# Fitting a helical minibinder to a kinase surface

Leucines and tryptophans lie close to arginines and glutamates on the helices of this site, a patch on a non-specific serine/threonine protein kinase from Obtectomera. The chemical problem is to cover the oily side chains without stranding the charged ones away from water or a partner.

The target sequence: MAAGGAEFVEGWLVAQVLGEGAYGEVRLLVHARTGAAVALKVARPAGGAGEAAREAALHRALRHPHVLRCLGERTHQGLHYLFLEYAPGGELFDRIEPDVGMREDDARRYWRQLLSGLAYLHGRGVAHRDIKPENLLLDNRDQLKISDFGMATLFRHGARERLLSRVCGTVPYAAPEVLRAAQRPYRAPPADLWAAALVLLAMLAGGEYRAAAPARPPAARTAAARRARCGSLAI

The starting binder, 80 residues long: MSEIEELREEFEEVLEALDRFIEEAYKDDPKKRRRIKRLIRDLKEAFEQAFEIYEEFFESEEEFIEEMRFMLRALKKVNR

The predicted pose of the binder on its target:
């Protein structure tokens, strides 16, 4: 691990920490001579064997103007590092003015870019499973980049599509059929597109939808997806 | 016809209009047209499922209708 200002890889310095969370942290690397920038995702060493390697393998195979590029990976001293395209425009989340959203022309452009990226992913048999404004980054030309493949999986092998049964993603954006996946497996592409539609709604209305009351039973159902209101779309 | 059924039909019309628009807009690029049409089909399925099971996840029919009307307006704004 490198300290700020210390060389991490020949010629590259850690400039700052961009974010931290349960996954580990993201650091900005800057090349000392050229000023070029990359993002470095450092995975925690514990837990799910191969999770970081699986994410890297899936992400490294993707090439599209609206999918964040994975540049490479490295394991060093028990930590897994994922080298990523740096998106200096930050998260789409931060472009959404509470109760207002954003300009309609900007929302339309981002929507089209998001759909283009998703069409690519689904054409490659990849389900993202965590589409939300926090995972949509903006580059220096204000182009949208789908990021964070930590929950992504393959839903198709060759010509055969498989149904998914894991409940995952972020509750305010999770499709209704994902919330009952343990009972009834679901098709992956519609669930990603439901989340995308909710991103569109957030961009045009600000993401301050009413907090939903808990979902009405059928008996024994878990709490409604809409209950988690932190940064979420709520009714 | 109920308000839910009317709203469902409005959604179908908006998504069908988008489908027809894509068909014409990309008629000279079959690969891109096919990819985007499949995505639109999946978007239609996302809303069809919501209309089928909303009672399990929304407090009331009125709440679901309100949210879907906002969504319908959003979709119309971006189909220009």

All structures and binding outcomes here are computational predictions, not experimental measurements. Every swap is made in the binder, and each variant is compared with the template, the best design up to that point.

## Glu67→His

Glu67, in the binder's third helix, grazes the target's Leu198 and Leu201. How would histidine fare here?

Likely better, and this variant becomes the template. His67 brushes the same leucines plus the target's Trp194 and Arg210, while a few contacts elsewhere lapse. The benefit may come from removing a negative charge beside nonpolar surface.

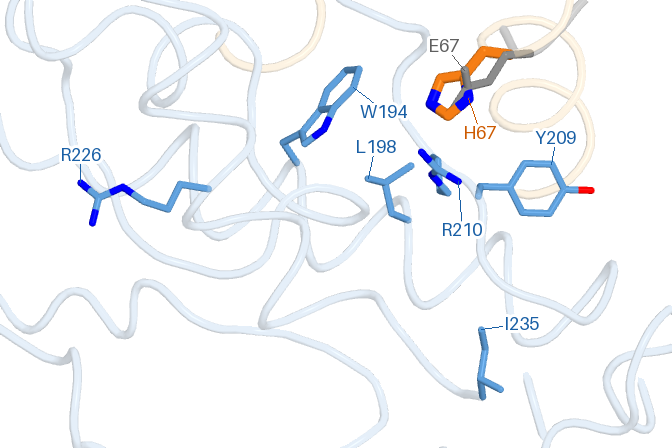
Glu67→His near the target's Trp194, Leu198 and Arg210, with the old side chain gray, the new one orange and target residues blue. Each close-up shows one of several predicted models, with close polar atoms joined by dashes; some don't hold up in repeat predictions, and the text doesn't count them.

## Leu39→Ala

Leu39, in the second helix, nestles against the target's Leu115, Leu118, Ala119 and Leu193. Is alanine positive, negative or neutral for affinity?

Negative, the model predicts. Ala39 reaches only Ala119. A methyl group probably leaves the three leucines poorly covered, and new contacts elsewhere do not compensate.

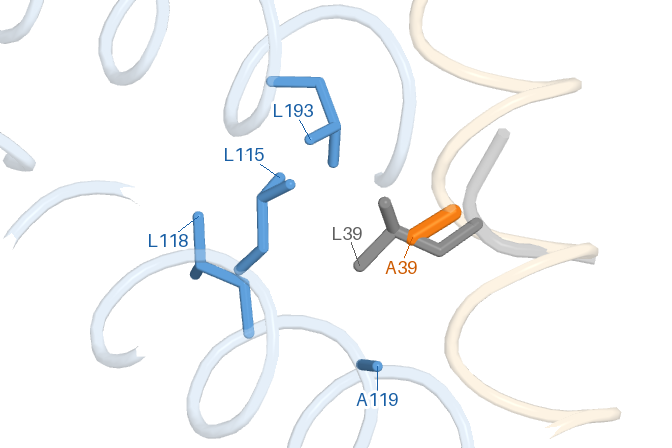
Leu39→Ala beside the target's Leu115, Leu118, Ala119 and Leu193.

## Ala74→Gly

Ala74, in the third helix, rests on the target's Leu200. Is it true that glycine would impair recognition?

True, and severely, by prediction. Gly74 only skims the target's Leu200 and Leu204. Losing the methyl removes packing, and glycine's flexibility may also loosen the helix.

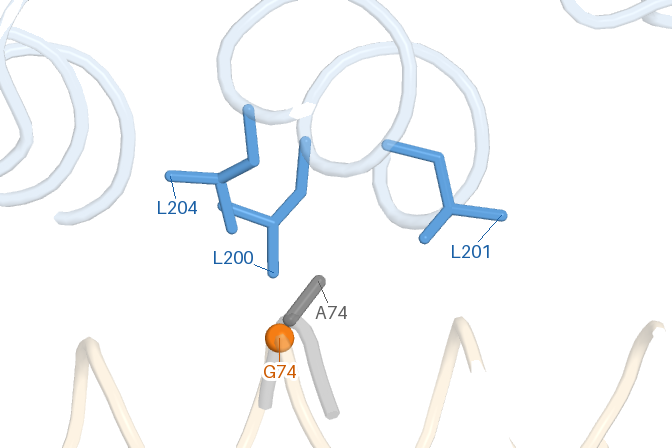
Ala74→Gly facing the target's Leu200, Leu201 and Leu204.

## Arg80→Lys

The binder's terminal Arg80 forms a salt bridge with the target's Glu104 and a backbone hydrogen bond with its Arg108, whose like charge is close by. Is binding lost with lysine?

No, predicted binding is preserved, and the template stays. Lys80 gives up those contacts for a backbone hydrogen bond to the target's Arg112, suggesting that the salt bridge contributes little.

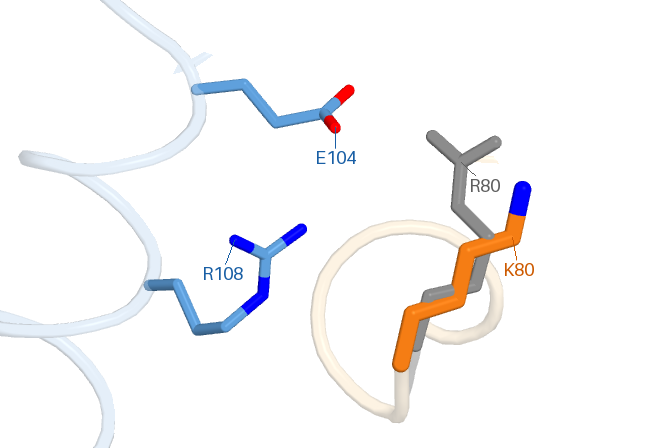
Arg80→Lys near the target's Glu104 and Arg108.

## Phe47→Asn/Glu56→Gln/Val78→Ile

In the second helix, Phe47 covers the target's Trp194 and Ala197, and Glu56 pairs with its Arg180. Val78, in the third, meets the target's Arg108, Trp111 and Leu200. How would these swaps fare together?

Likely far worse, with no reliable placement of the binder. Trading a phenyl ring for a polar amide on oily surface is a plausible cause, but the neutralized charge or the bulkier isoleucine could share the blame.

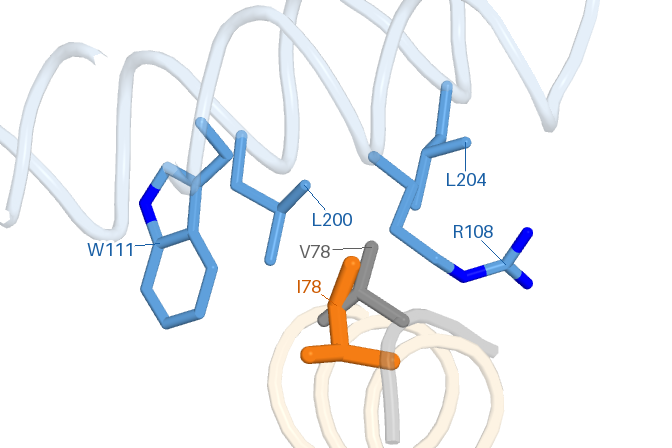
Val78→Ile with the target's Arg108, Trp111, Leu200 and Leu204.

## Arg35→Phe/Ala46→Tyr/Phe58→Met

Arg35 and Ala46, both in the second helix, touch the target at Ala119 and at Pro190 and Trp194, respectively. Phe58, in the following loop, lies on the target's Ala212. Does affinity rise, fall or hold with this trio?

It is predicted to fall steeply, and the model cannot settle on a binding arrangement. Tyrosine may not fit where alanine sits so close to the target, though no swap is tested alone.

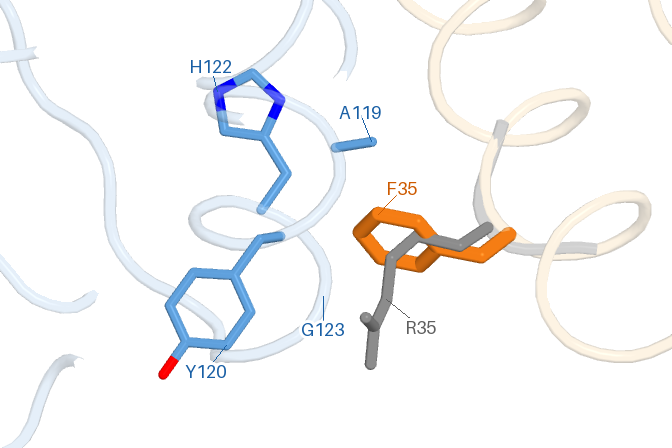
Arg35→Phe, laid onto the template's pose, near the target's Ala119, Tyr120 and His122.

## Gln49→Tyr

Gln49, in the second helix, leans on the target's Glu177. Would tyrosine impair recognition?

No, modelled recognition stays steady, and the swap is not kept. Tyr49 leans on the same glutamate, so the ring apparently finds room but nothing more to grip.

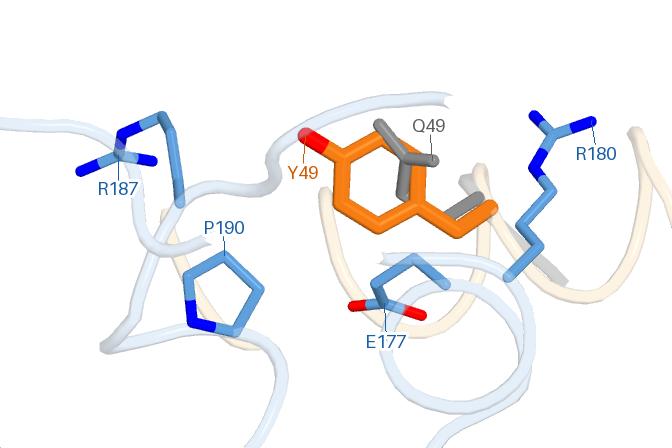
Gln49→Tyr near the target's Glu177, Arg180 and Arg187.

## Lys32→Glu

Lys32, in the second helix, has no lasting contact with the target. Does reversing its charge cost binding?

No, binding is predicted to improve, making this the template. Glu32 lightly touches the target's Ser116. Elsewhere, the binder's Phe58 meets the target's Pro214, and His67 hydrogen-bonds to the backbone of the target's Ala212. A negative charge may suit this arginine-rich surface, but so faint a local contact hardly explains the gain.

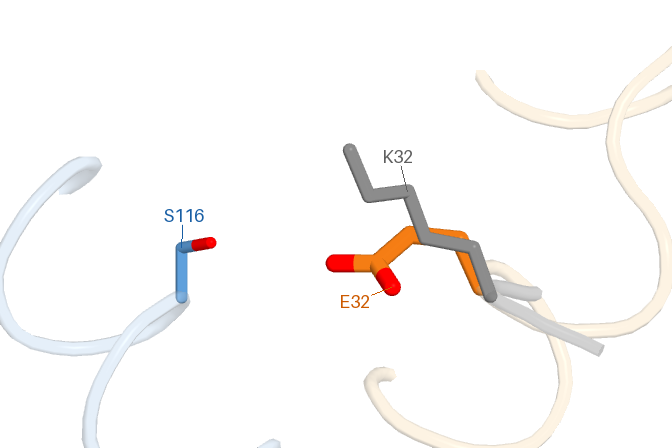
Lys32→Glu beside the target's Ser116.

## Ser2→Asp/Phe57→Met/Phe58→Val

The binder's Ser2 makes no steady contact. Phe57, ending the second helix, covers the target's Pro176, Leu179 and Arg180 and shares a backbone hydrogen bond with its Ala215, while Phe58 rests on its Pro214. How would this variant compare with the template?

Likely worse. Asp2 still has no partner, Met57 keeps only Pro176 and Leu179, and Val58 scarcely reaches Pro214. Flat rings probably cover this proline-rich edge better, although the swaps cannot be separated.

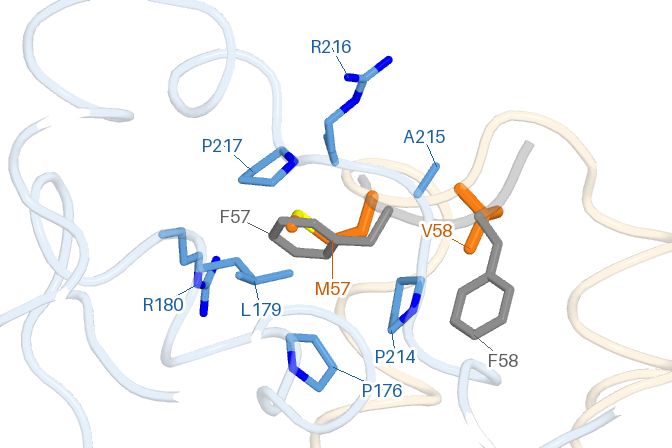
Phe57→Met/Phe58→Val near the target's Pro176, Leu179, Pro214 and Ala215.

## Glu56→Arg/Leu75→Glu/Arg80→Glu

The binder's Glu56 pairs with the target's Arg180, and Arg80 makes a backbone hydrogen bond with its Arg108. Leu75, in the third helix, sits on the target's Trp111 and Leu200. Are these swaps positive, negative or neutral for affinity?

Strongly negative, by prediction, and no dependable complex emerges. In the old arrangement, Arg56 would face another arginine and Glu75 would press a charge onto oily surface. Either could be costly, and the part played by Glu80 is unknown.

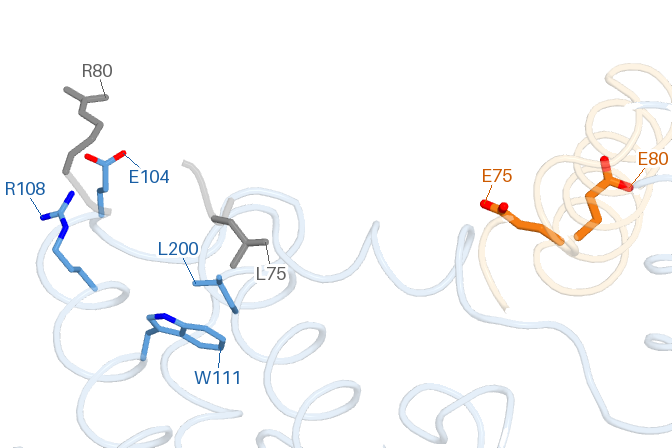
Leu75→Glu/Arg80→Glu, laid onto the template's pose, with the target's Glu104, Arg108, Trp111 and Leu200.

## Gln49→Asn/Phe70→Leu/Met71→Leu

The binder's Gln49 touches the target's Glu177. In the third helix, Phe70 meets the target's Leu201, and Met71 meets its Ala197, Leu198 and Leu201. Is it true that these swaps would impair recognition?

Not true: predicted recognition improves, and all three enter the template. Asn49 adds a hydrogen bond to Glu177, Leu70 keeps Leu201, and Leu71 extends methionine's contacts to the target's Trp194. Other contacts shift, with His67 losing its hydrogen bond. Better polar pairing and snugger packing may both help, but neither is isolated.

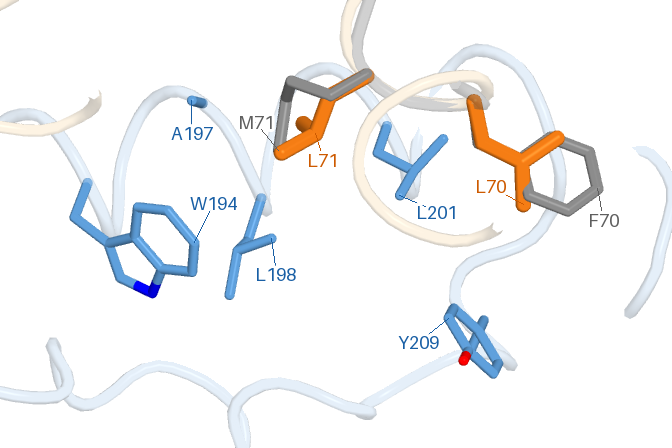
Phe70→Leu/Met71→Leu against the target's Trp194, Ala197, Leu198 and Leu201.

## Phe57→Met/Leu70→Val/Ala74→Leu

The binder's Phe57 now covers the target's Pro176, Leu179 and Pro214 and bonds to the backbone of its Ala215. Leu70 touches the target's Leu201, and Ala74 its Leu200 and Leu201. Is binding lost with this combination?

Yes, computed binding declines sharply. Met57 retains only Pro176, Val70 grazes Leu201, and Leu74 trades Leu200 for the target's Leu204. Bulk at 74 may prop the helix away while the other swaps thin the packing, but their shares are unresolved.

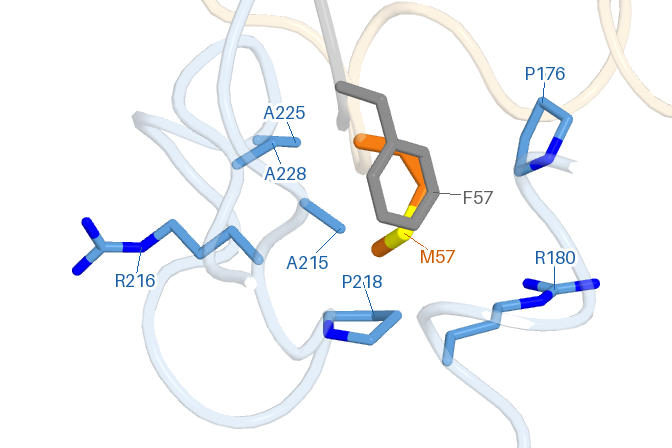
Phe57→Met near the target's Pro176, Arg180 and Ala215.

## Arg80→Gln

The binder's Arg80 holds a backbone hydrogen bond with the target's Arg108. How would uncharged glutamine fare?

Likely on par, so arginine stays. Gln80 only brushes Arg108. Taken with the lysine variant, this suggests that the chain's end needs neither arginine nor a positive charge.

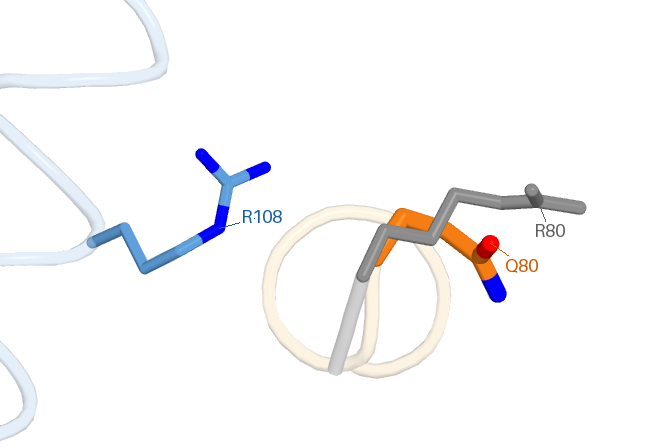
Arg80→Gln beside the target's Arg108.

## Phe47→Trp/Glu59→Arg/Leu71→Val

The binder's Phe47 and Leu71 both contact the target's Trp194 and Ala197, with Leu71 also spanning Leu198 and Leu201. Glu59, in a loop, touches the target's Ala215. Which way, if any, do these swaps move affinity?

Downward, by prediction. Trp47 keeps the same partners, Arg59 has no steady one, and Val71 loses Trp194 and only skims the rest. Valine's short reach and weaker helix preference make it a suspect, without clearing the other two.

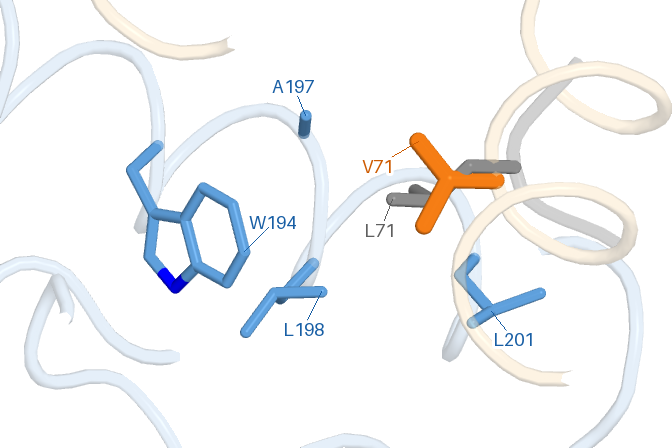
Leu71→Val facing the target's Trp194, Ala197, Leu198 and Leu201.

## Asp42→Leu

Asp42, in the second helix, forms a salt bridge with the target's Arg187 and lies against its Pro189 and Pro190. Would leucine impair recognition?

Yes, the model expects it to. Leu42 keeps both prolines and adds the target's Leu193, but the salt bridge disappears, as do a few contacts elsewhere. The charge pair seems worth more here than extra hydrophobic contact.

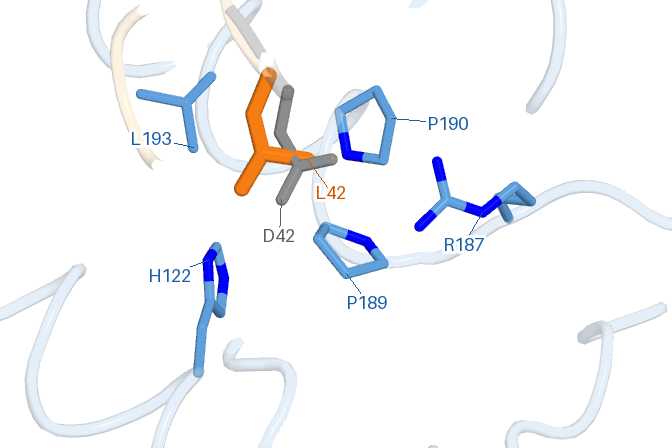
Asp42→Leu near the target's Arg187, Pro189, Pro190 and Leu193.

## Glu59→Val

The binder's Glu59 rests against the target's Ala215. Does valine cost any binding?

No, predicted binding holds, and the template is unchanged. Val59 has no lasting contact, which implies that this loop position carries little of the interface.

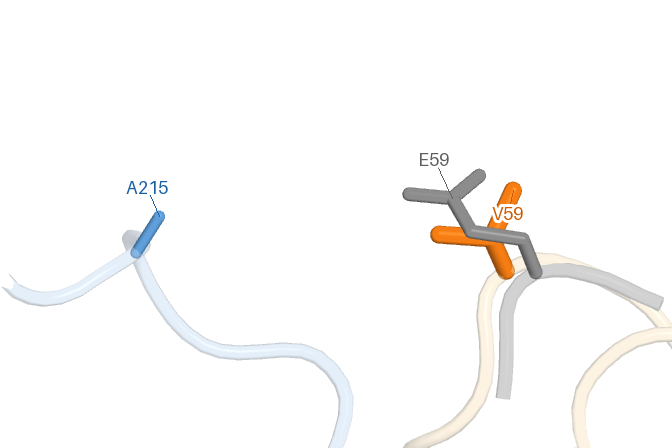
Glu59→Val beside the target's Ala215.

## His67→Phe

The binder's His67 now lies against the target's Tyr209 and Ala211. How would phenylalanine compare?

Likely on par, so histidine remains. Phe67 settles on the target's Trp194 and Leu198, while the binder's Leu71 loses those same partners. Contact appears to be redistributed with no net gain.

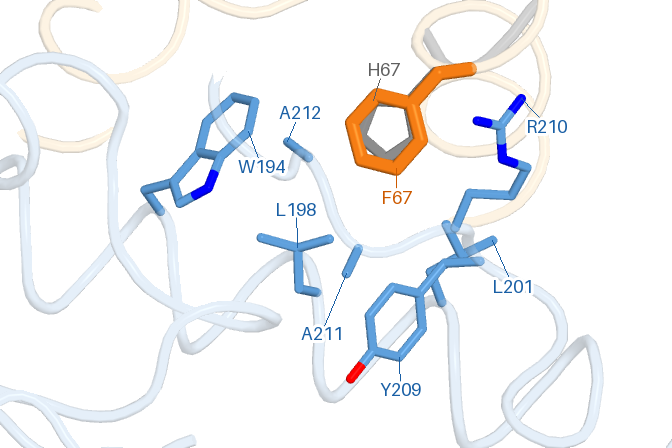
His67→Phe among the target's Trp194, Leu198, Tyr209 and Ala211.

## What this target wants from a binder

The best design carries Lys32→Glu/Gln49→Asn/Glu67→His/Phe70→Leu/Met71→Leu. It is predicted to bind far better than the start, with a confidently modelled interface.

Its sequence: MSEIEELREEFEEVLEALDRFIEEAYKDDPKERRRIKRLIRDLKEAFENAFEIYEEFFESEEEFIEHMRLLLRALKKVNR

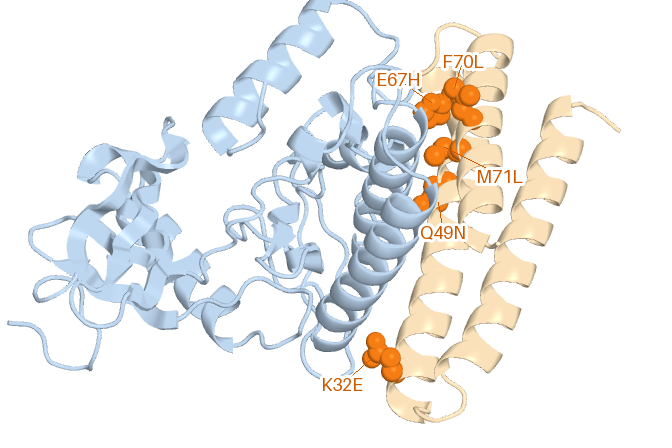
The final complex, with the target pale blue, the binder pale orange and side chains that differ from the start as orange spheres.

The predictions favor a closely fitted nonpolar face on the binder's second and third helices. The clearest cases are Leu39, which spans a cluster of target leucines, and Ala74, whose methyl meets the target's Leu200. The binder's Phe47, Leu70, Leu71, Leu75 and Val78 extend that face from the target's Trp194 to its Trp111, with small Ala46 close against the surface and aromatic Phe57 at the proline-rich edge. Support for these comes from modelled contacts and combined swaps, so it is less direct.

Around that face, the models favor acidic and polar groups. The binder's Asp42 pairs with the target's Arg187, the best-supported salt bridge, and Glu45 joins it. Glu56 pairs with the target's Arg180, and Asn49 bonds to its Glu177. Glutamate beats lysine at binder position 32 and hydrogen-bonds to the target's Ser116 in the final model. An uncharged ring suits position 67, while 59 and 80 tolerate some variety.

The predictions argue against shrinking Leu39 or Ala74 and against trading the charge of Asp42 for hydrophobic bulk. More tentatively, they discourage large side chains at 46 and 74, polar or charged ones at 47 and 75, valine at 70 or 71, and giving up the ring at 57.